Swapping residues in a minibinder against a Lactococcus DUF1934 protein

The target was a DUF1934 domain-containing protein from Lactococcus, possibly just one domain of it. Its site was formed mostly by strands and some loops, mixing hydrophobic and charged side chains.

Target sequence: MIIRNRIIIDGQEEFIRETFDGEVKKLGSKIALYYKNAEEEKVLIKFDEKELSMTRYAEKPVVMRFHKEMSTHTIYEGLGRLEIVTDGFHMDEGLNHVKLKYRLSQNDIPIGEYRMRIDWKRS

Starting 80-residue minibinder: MSRLLLKIIIKVLRRLVRKGALPFNLSVKEFRYRGREYMKIRVNGIIVYVYIEDGRAYVTWKRRGRDRFFRFIIPLEELQ

A model of the two together, with the target as the first chain:
């Protein structure tokens, strides 16, 4: 499983590629990806053609939800509520990838712009 | 969160994004140590400590599980 991120923060663009041993399952109409991240936290990614959620099982679970048609938010311990606007969302089940483009902000202060692509192997 | 602290966090994320400071693993805690107020940021396997003094944010960071610390300074005048 490969996760690519293109990130623009404070005018600086960076590209990050991560590779994980992940599991893929179909859960009804959704695809679920399960892996351990670089911090050894369990991560569950669930998505369909309209939305994606990423749950990190740290000491307190952290959930980020991305929706093609509406703004969402997440709450970070000690920082508070962050607004998430998803500007692009495309799933290709036949080619085993999902792509999203989103912006993060707090109280209208932009934090960053992000493009994420997840590629998985069929099991 | 204060506007100043958020702007400091954004500059820290900018400096550390190449080190894997991704938005998915972010938490913040304020604490006092030896008479100073610190902000502790945890982001994707990176631990960051920040204190403010004399118009500057003093940043110390390390990777989790490693003993080496790294340091840089953000002049507060850069936080426009």
């Amino acid at each position: 499983m490969i996760i690519r991120n293109r990130i623009i923060i404070d005018g600086q663009e960076e590209f990050i590629r991560e590779t994980f041993d992940g599991e893929v399952k179909k859960l009804g109409s959704k695809i679920a990806l399960y892996y351990k991240n670089a911090e050894e936290e369990k991560v569950l990614i669930k998505f369909d053609e309209k939305e994606l959620s990423m749950t990190r099982y740290a000491e307190k679970p952290v959930v980020m939800r991305f929706h093609k048609e509406m703004s969402t938010h997440t709450i970070y311990e000690g920082l508070g509520r962050l607004e998430i606007v998803t500007d692009g969302f495309h799933m290709d089940e036949g080619l085993n990838h999902v792509k999203l483009k989103y912006r993060l902000s707090q109280n209208d202060i932009p934090i960053g712009e992000y493009r994420m692509r997840i590629d998985w192997k069929r099991s | 969160m204060s506007r100043l602290l958020l702007k400091i966090i954004i500059k820290v994320l900018r400096r550390l994004v190449r080190k894997g400071a991704l938005p998915f693993n972010l938490s913040v805690k304020e604490f006092r140590y030896r008479g100073r107020e610190y902000m502790k940021i945890r982001v994707n396997g990176i631990i960051v400590y920040v204190y403010i003094e004399d118009g500057r944010a003093y940043v110390t960071w390390k990777r989790r599980g490693r003993d080496r610390f790294f340091r840089f300074i953000i002049p507060l005048e850069e936080l426009q």

The binder's first helix lay against target I9, D10, I109 and I111, the following loop reached target M54 and R56, and its first strand paired with the target backbone at E77. All structures and outcomes here were computed rather than measured, with the effect of each swap inferred from the predicted interface. Each step was compared with the working design, the best so far, and only gains were carried forward.

The first step, A21R+R64K, gave a large predicted loss. Neither binder loop position had touched the target consistently, and the variant could not be placed with confidence, so the contacts offered no explanation.

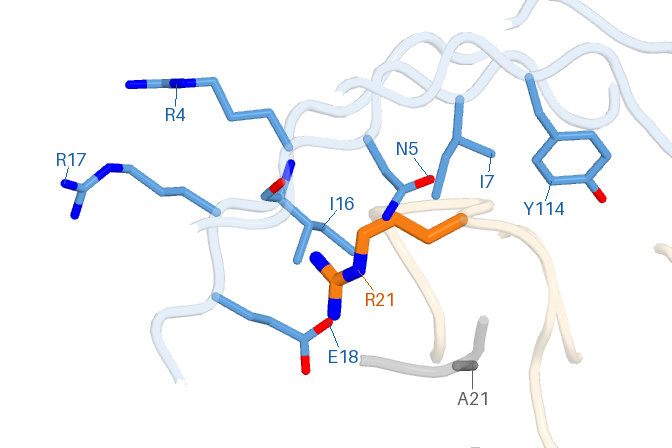
A21R overlaid on the earlier pose near target N5, I7 and E18, with the old side chain gray, the new one orange and target residues blue. Only one of the repeated predictions is pictured each time, with dashes for its possible hydrogen bonds; the text counts only contacts that most of the models share.

R3V+R14T also brought a large predicted loss, with no reliable binding pose. In the binder helix, R3 had rested on target I109, while R14 had formed a salt bridge to target D10 and a hydrogen bond to Q12. Both replacements are short, uncharged and poor helix formers, so either could have mattered.

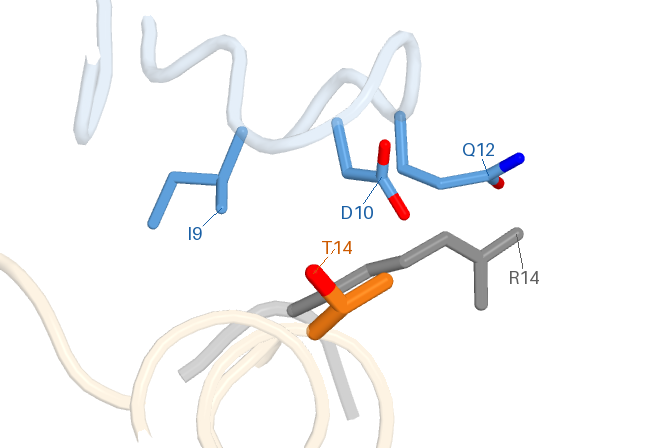
R14T with target I9, D10 and Q12.

With V17R+L22E, the outcome was a predicted loss. Binder loop residues V17 and L22 had both covered target I7. In a shifted pose, R17 found no lasting partner, and E22 hydrogen-bonded to target N5 but sat near target E18, where like charges may have repelled.

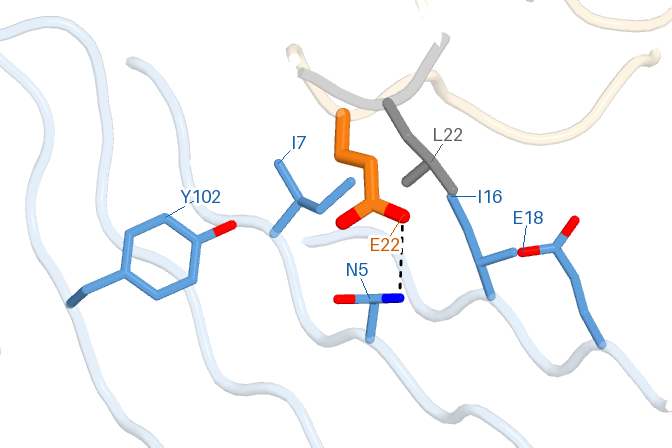
L22E among target N5, I7, I16 and E18.

I10L+R64E produced a large predicted loss. Leucine kept the helix's contact with target I111, but binder loop position 64, previously uninvolved, now put an acid near target E39. The binder moved, and its K11 lost the salt bridge to target D10. Repulsion is a plausible cause, though neither swap was tested alone.

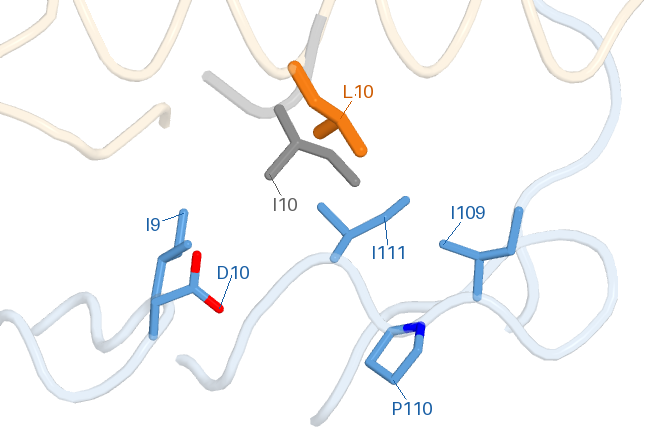
I10L near target I9, D10 and I111.

A large predicted loss followed L22V+N25R. In the binder loop, L22 had lain on target I7 and I16, and N25 against target R56. Valine has less reach, and arginine could repel R56, but the variant's placement was too uncertain to check either idea.

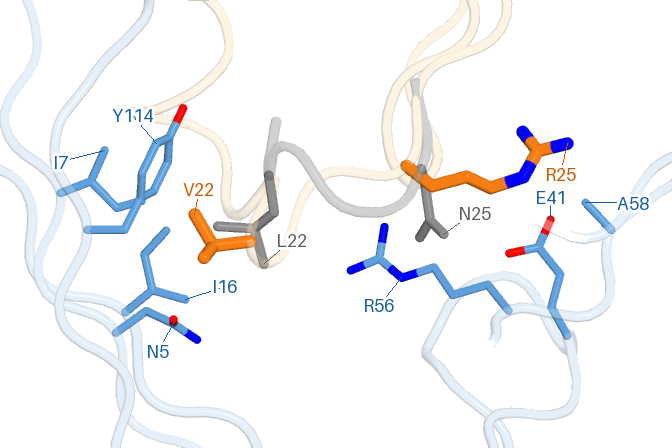
L22V+N25R with target I7, I16, E41 and R56.

L22E+F24P gave a predicted gain and became the working design. The pose changed: binder residue 22 left target I7 and I16, and as glutamate it hydrogen-bonded to target Y35 and N37 while lying against M54 and R56. Binder F24 had nestled among target M54, R56, M64 and Y102, whereas P24 made a backbone hydrogen bond to target Y76.

Proline restricts the backbone and may have steered the glutamate toward these polar partners. That would fit the different result of L22E alongside V17R, although neither swap was isolated.

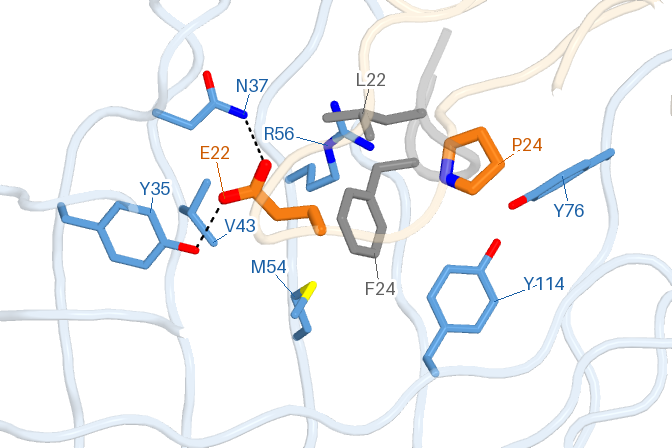
L22E+F24P near target Y35, N37, R56 and Y76, with the old binder overlaid on the new pose.

K11R added a predicted gain and was carried forward. Like the lysine, this helix arginine formed a salt bridge with target D10, and its broad guanidinium group may pair better with the carboxylate. Elsewhere, binder M1 reached target L79 and binder P23 reached Y114, while binder R14 lost its hydrogen bond to target Q12.

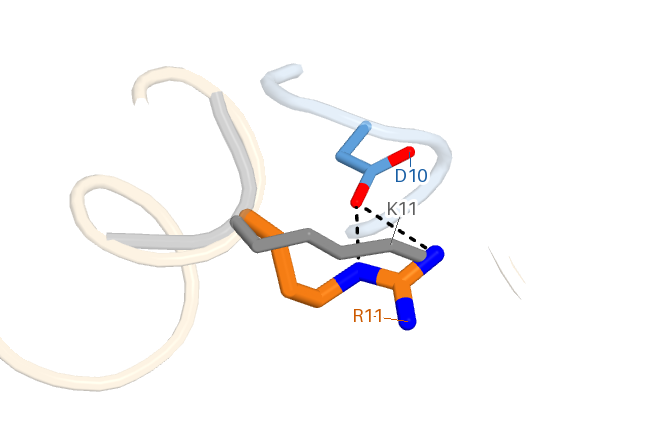
K11R with target D10.

For I9Y+R14T, the result was a large predicted loss. In the binder helix, Y9 leaned on target L79, which the isoleucine had only grazed. Binder T14 touched target I9 and Q12 but lacked the arginine's bonds to D10, and binder R11 lost its salt bridge too. The extra packing apparently could not replace those polar links.

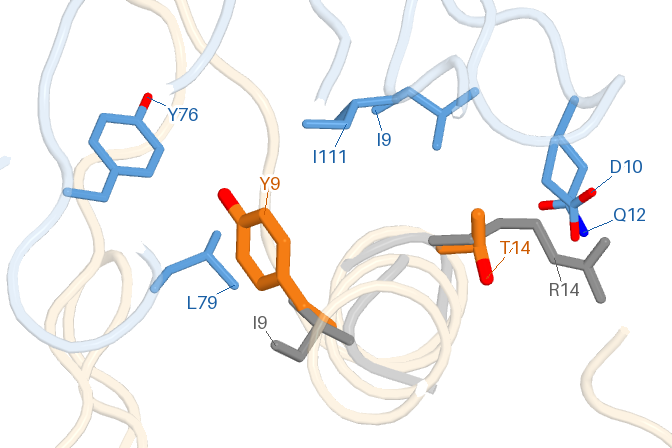
I9Y+R14T with target D10, Q12 and L79.

E22F+N25D led to a large predicted loss. Binder F22 settled on target Y114, giving up the glutamate's hydrogen bonds to target Y35 and N37. Binder N25 had only brushed the surface, while D25 touched target V62 and came near the negative E41. Lost bonds and repulsion could both have contributed.

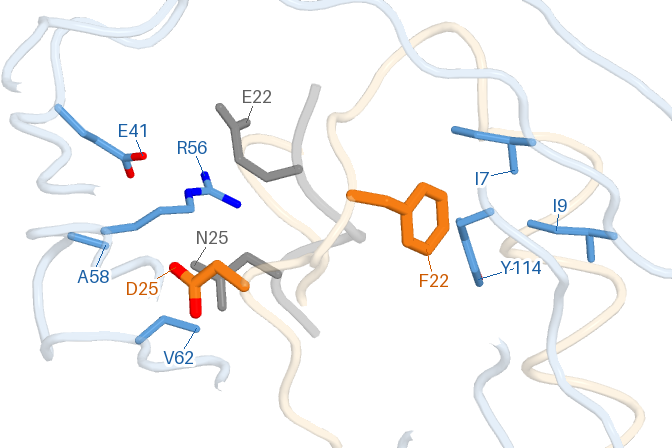
E22F+N25D with target E41, R56, V62 and Y114.

On its own, A21F caused a large predicted loss and left no dependable pose. By now, binder A21 sat against target I3, with its backbone hydrogen-bonded to target N5 and E18. A loop held so close probably had little room for a ring.

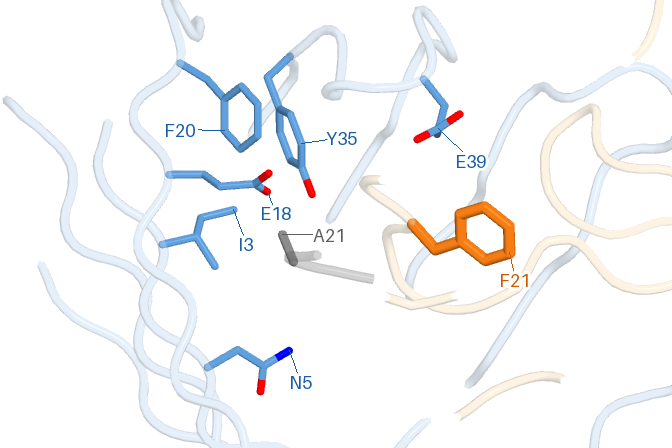
A21F overlaid on the earlier pose near target I3, N5 and E18.

L26Y likewise ended in a large predicted loss. On the binder's first strand, tyrosine retained the leucine's contacts with target Y76 and L79 and added L82. However, binder G20 lost its backbone bond to target N5, and binder E22 came away from target M54 and R56. The larger side chain may have displaced the preceding loop.

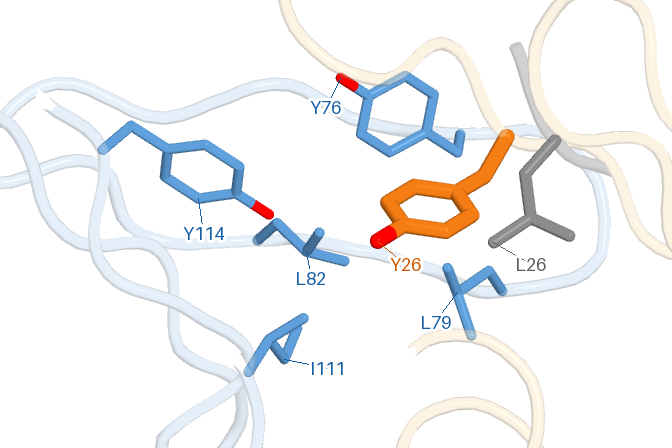
L26Y with target Y76, L79 and L82.

The pair E22M+L26V registered a large predicted loss. Binder M22 lay on target N5, I7, I16 and Y114, away from the glutamate's hydrogen-bond partners. Binder V26 still touched target Y76 but no longer L79. Methionine cannot stand in for a carboxylate, and valine may have been too short.

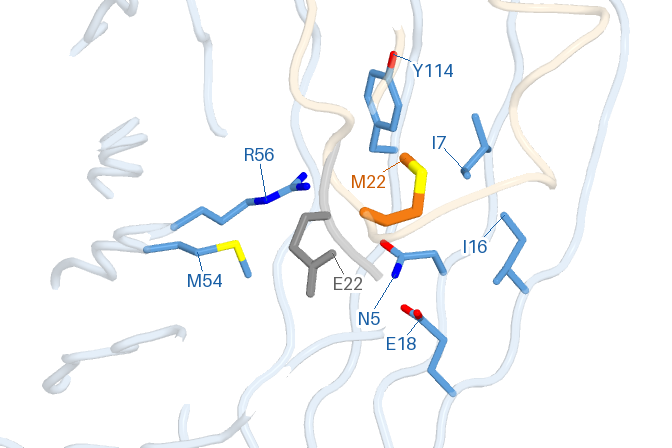
E22M among target N5, I7, I16 and Y114.

L6E+N25T came out as a large predicted loss. Helix residue L6 had rested on target Q106, I109 and I111, but in a shifted pose the glutamate touched target L79 and hydrogen-bonded to N107. Binder T25 moved closer to target R56 and V62. A charge probably suited the isoleucine patch poorly, though the threonine's share is unknown.

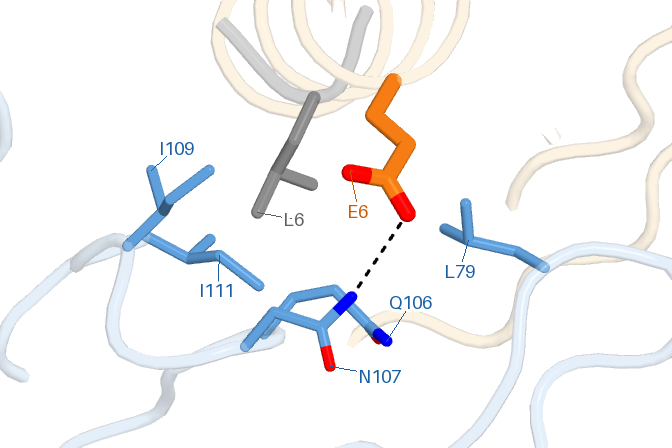
L6E with target L79, N107, I109 and I111.

K19Y yielded a predicted loss. The binder's loop lysine had stretched across target I7, I9 and I16 and formed a salt bridge with target E14, while tyrosine made no persistent contact. Lysine seems suited here because it offers both a hydrocarbon stem and a positive tip.

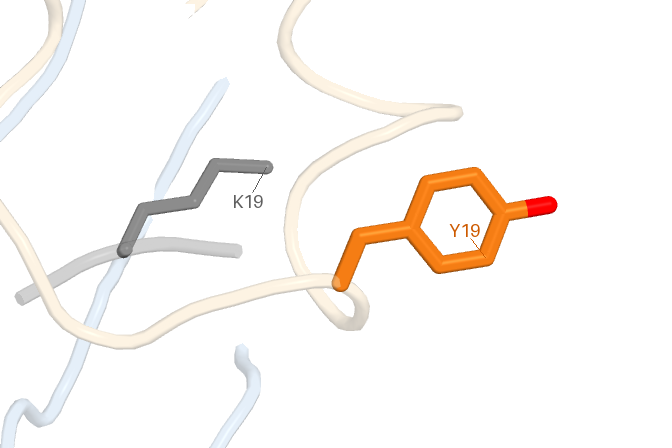
K19Y with the old binder overlaid on the new pose and no target residue close enough to draw.

After R3Q+P23T came a large predicted loss, with no well-defined complex. Binder R3 had lain on target I109, and binder P23 had fitted against target M64 and Y114, its backbone bonded to R56. Removing the proline may have loosened the loop, but its effect cannot be separated from the helix swap.

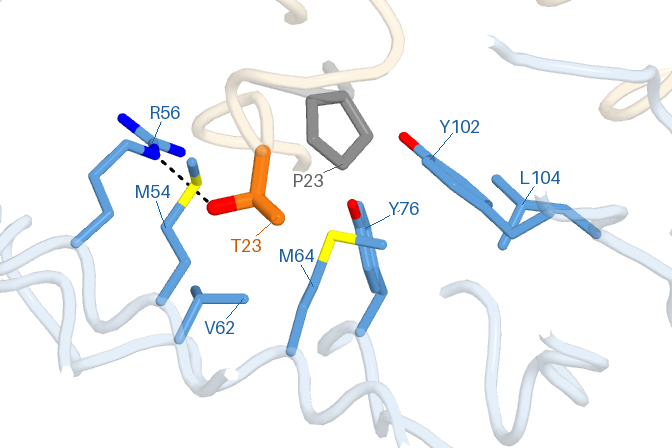
P23T near target R56, M64 and Y102.

I10Q+P24V also showed a large predicted loss, and its placement was unresolved. Binder I10 had contacted target D10 and I111, and binder P24 had made the backbone bond to target Y76. A more polar helix face or a more flexible loop could each account for this.

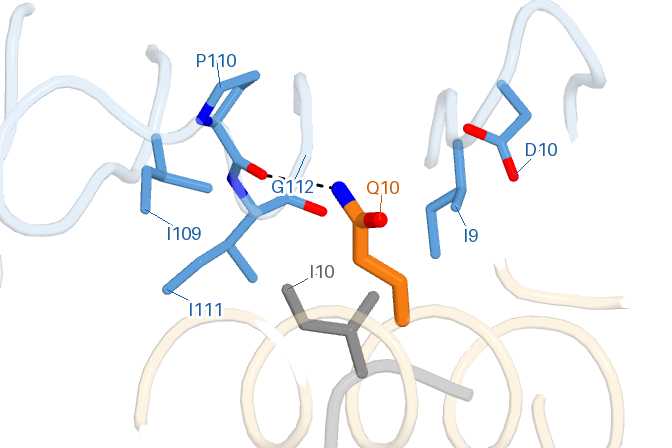
I10Q near target D10, I109 and I111.

N25D+L26A resulted in a large predicted loss. Binder D25 touched target V62, while binder A26 kept target Y76 but lost L79. Farther away, binder L6 left target I111 and binder R11 lost its salt bridge. Alanine probably underfilled the leucine's place, though the aspartate may share responsibility.

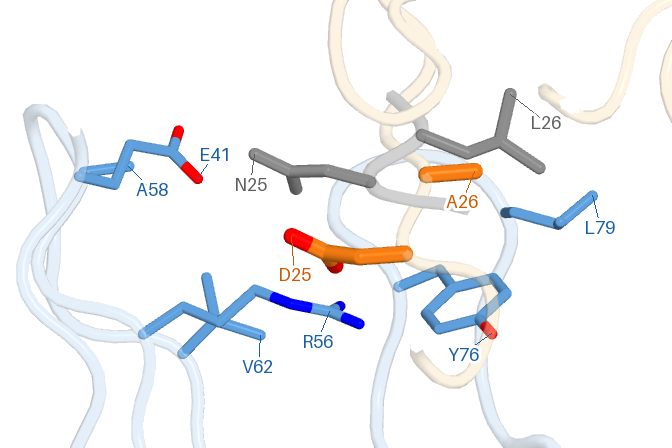
N25D+L26A with target V62, Y76 and L79.

L26Q alone gave a large predicted loss. Glutamine still touched target Y76 and L79, but binder I10, R11 and R14 each lost an interaction with target D10. Together with the other swaps at binder position 26, this suggests that both leucine's shape and its hydrophobicity mattered.

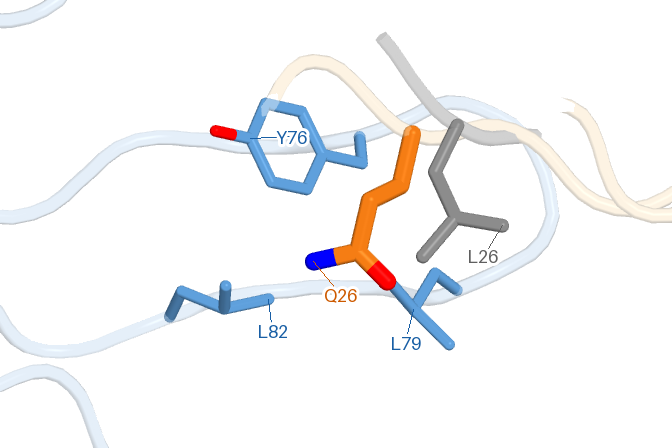
L26Q with target Y76, L79 and L82.

The best design overall carried K11R+L22E+F24P. It had a confidently modelled interface and showed a large predicted gain over the start.

Final sequence: MSRLLLKIIIRVLRRLVRKGAEPPNLSVKEFRYRGREYMKIRVNGIIVYVYIEDGRAYVTWKRRGRDRFFRFIIPLEELQ

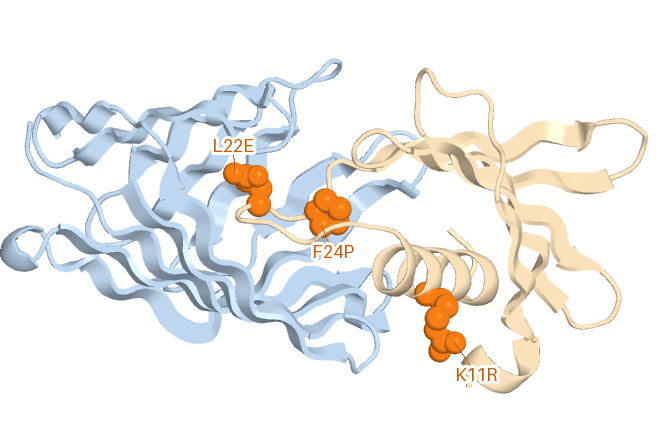
The final complex, with the target pale blue, the binder pale orange and the changed side chains as orange spheres.

For the binder helix, the predictions favor arginines at 11 and 14 to pair with target D10, and hydrophobic L6 and I10 against target I111. On the binder strand, they favor leucine at 26 against target Y76 and L79, beside the backbone pairing of binder V28 with target E77.

In the binder loop, they favor lysine at 19 to span the target's isoleucines and reach E14, a small residue at 21, and glutamate at 22 to hydrogen-bond with target Y35 and N37. That glutamate gained only together with P24, next to the existing P23, so this stretch is best treated as a unit.

The predictions disfavor aromatic rings at binder positions 19, 21 and 26, and a polar residue at 26. Less certainly, since the swaps came in pairs, they argue against shortening binder R14, removing either loop proline, making binder 22 hydrophobic once P24 is present, or placing acids near target E39 and E41.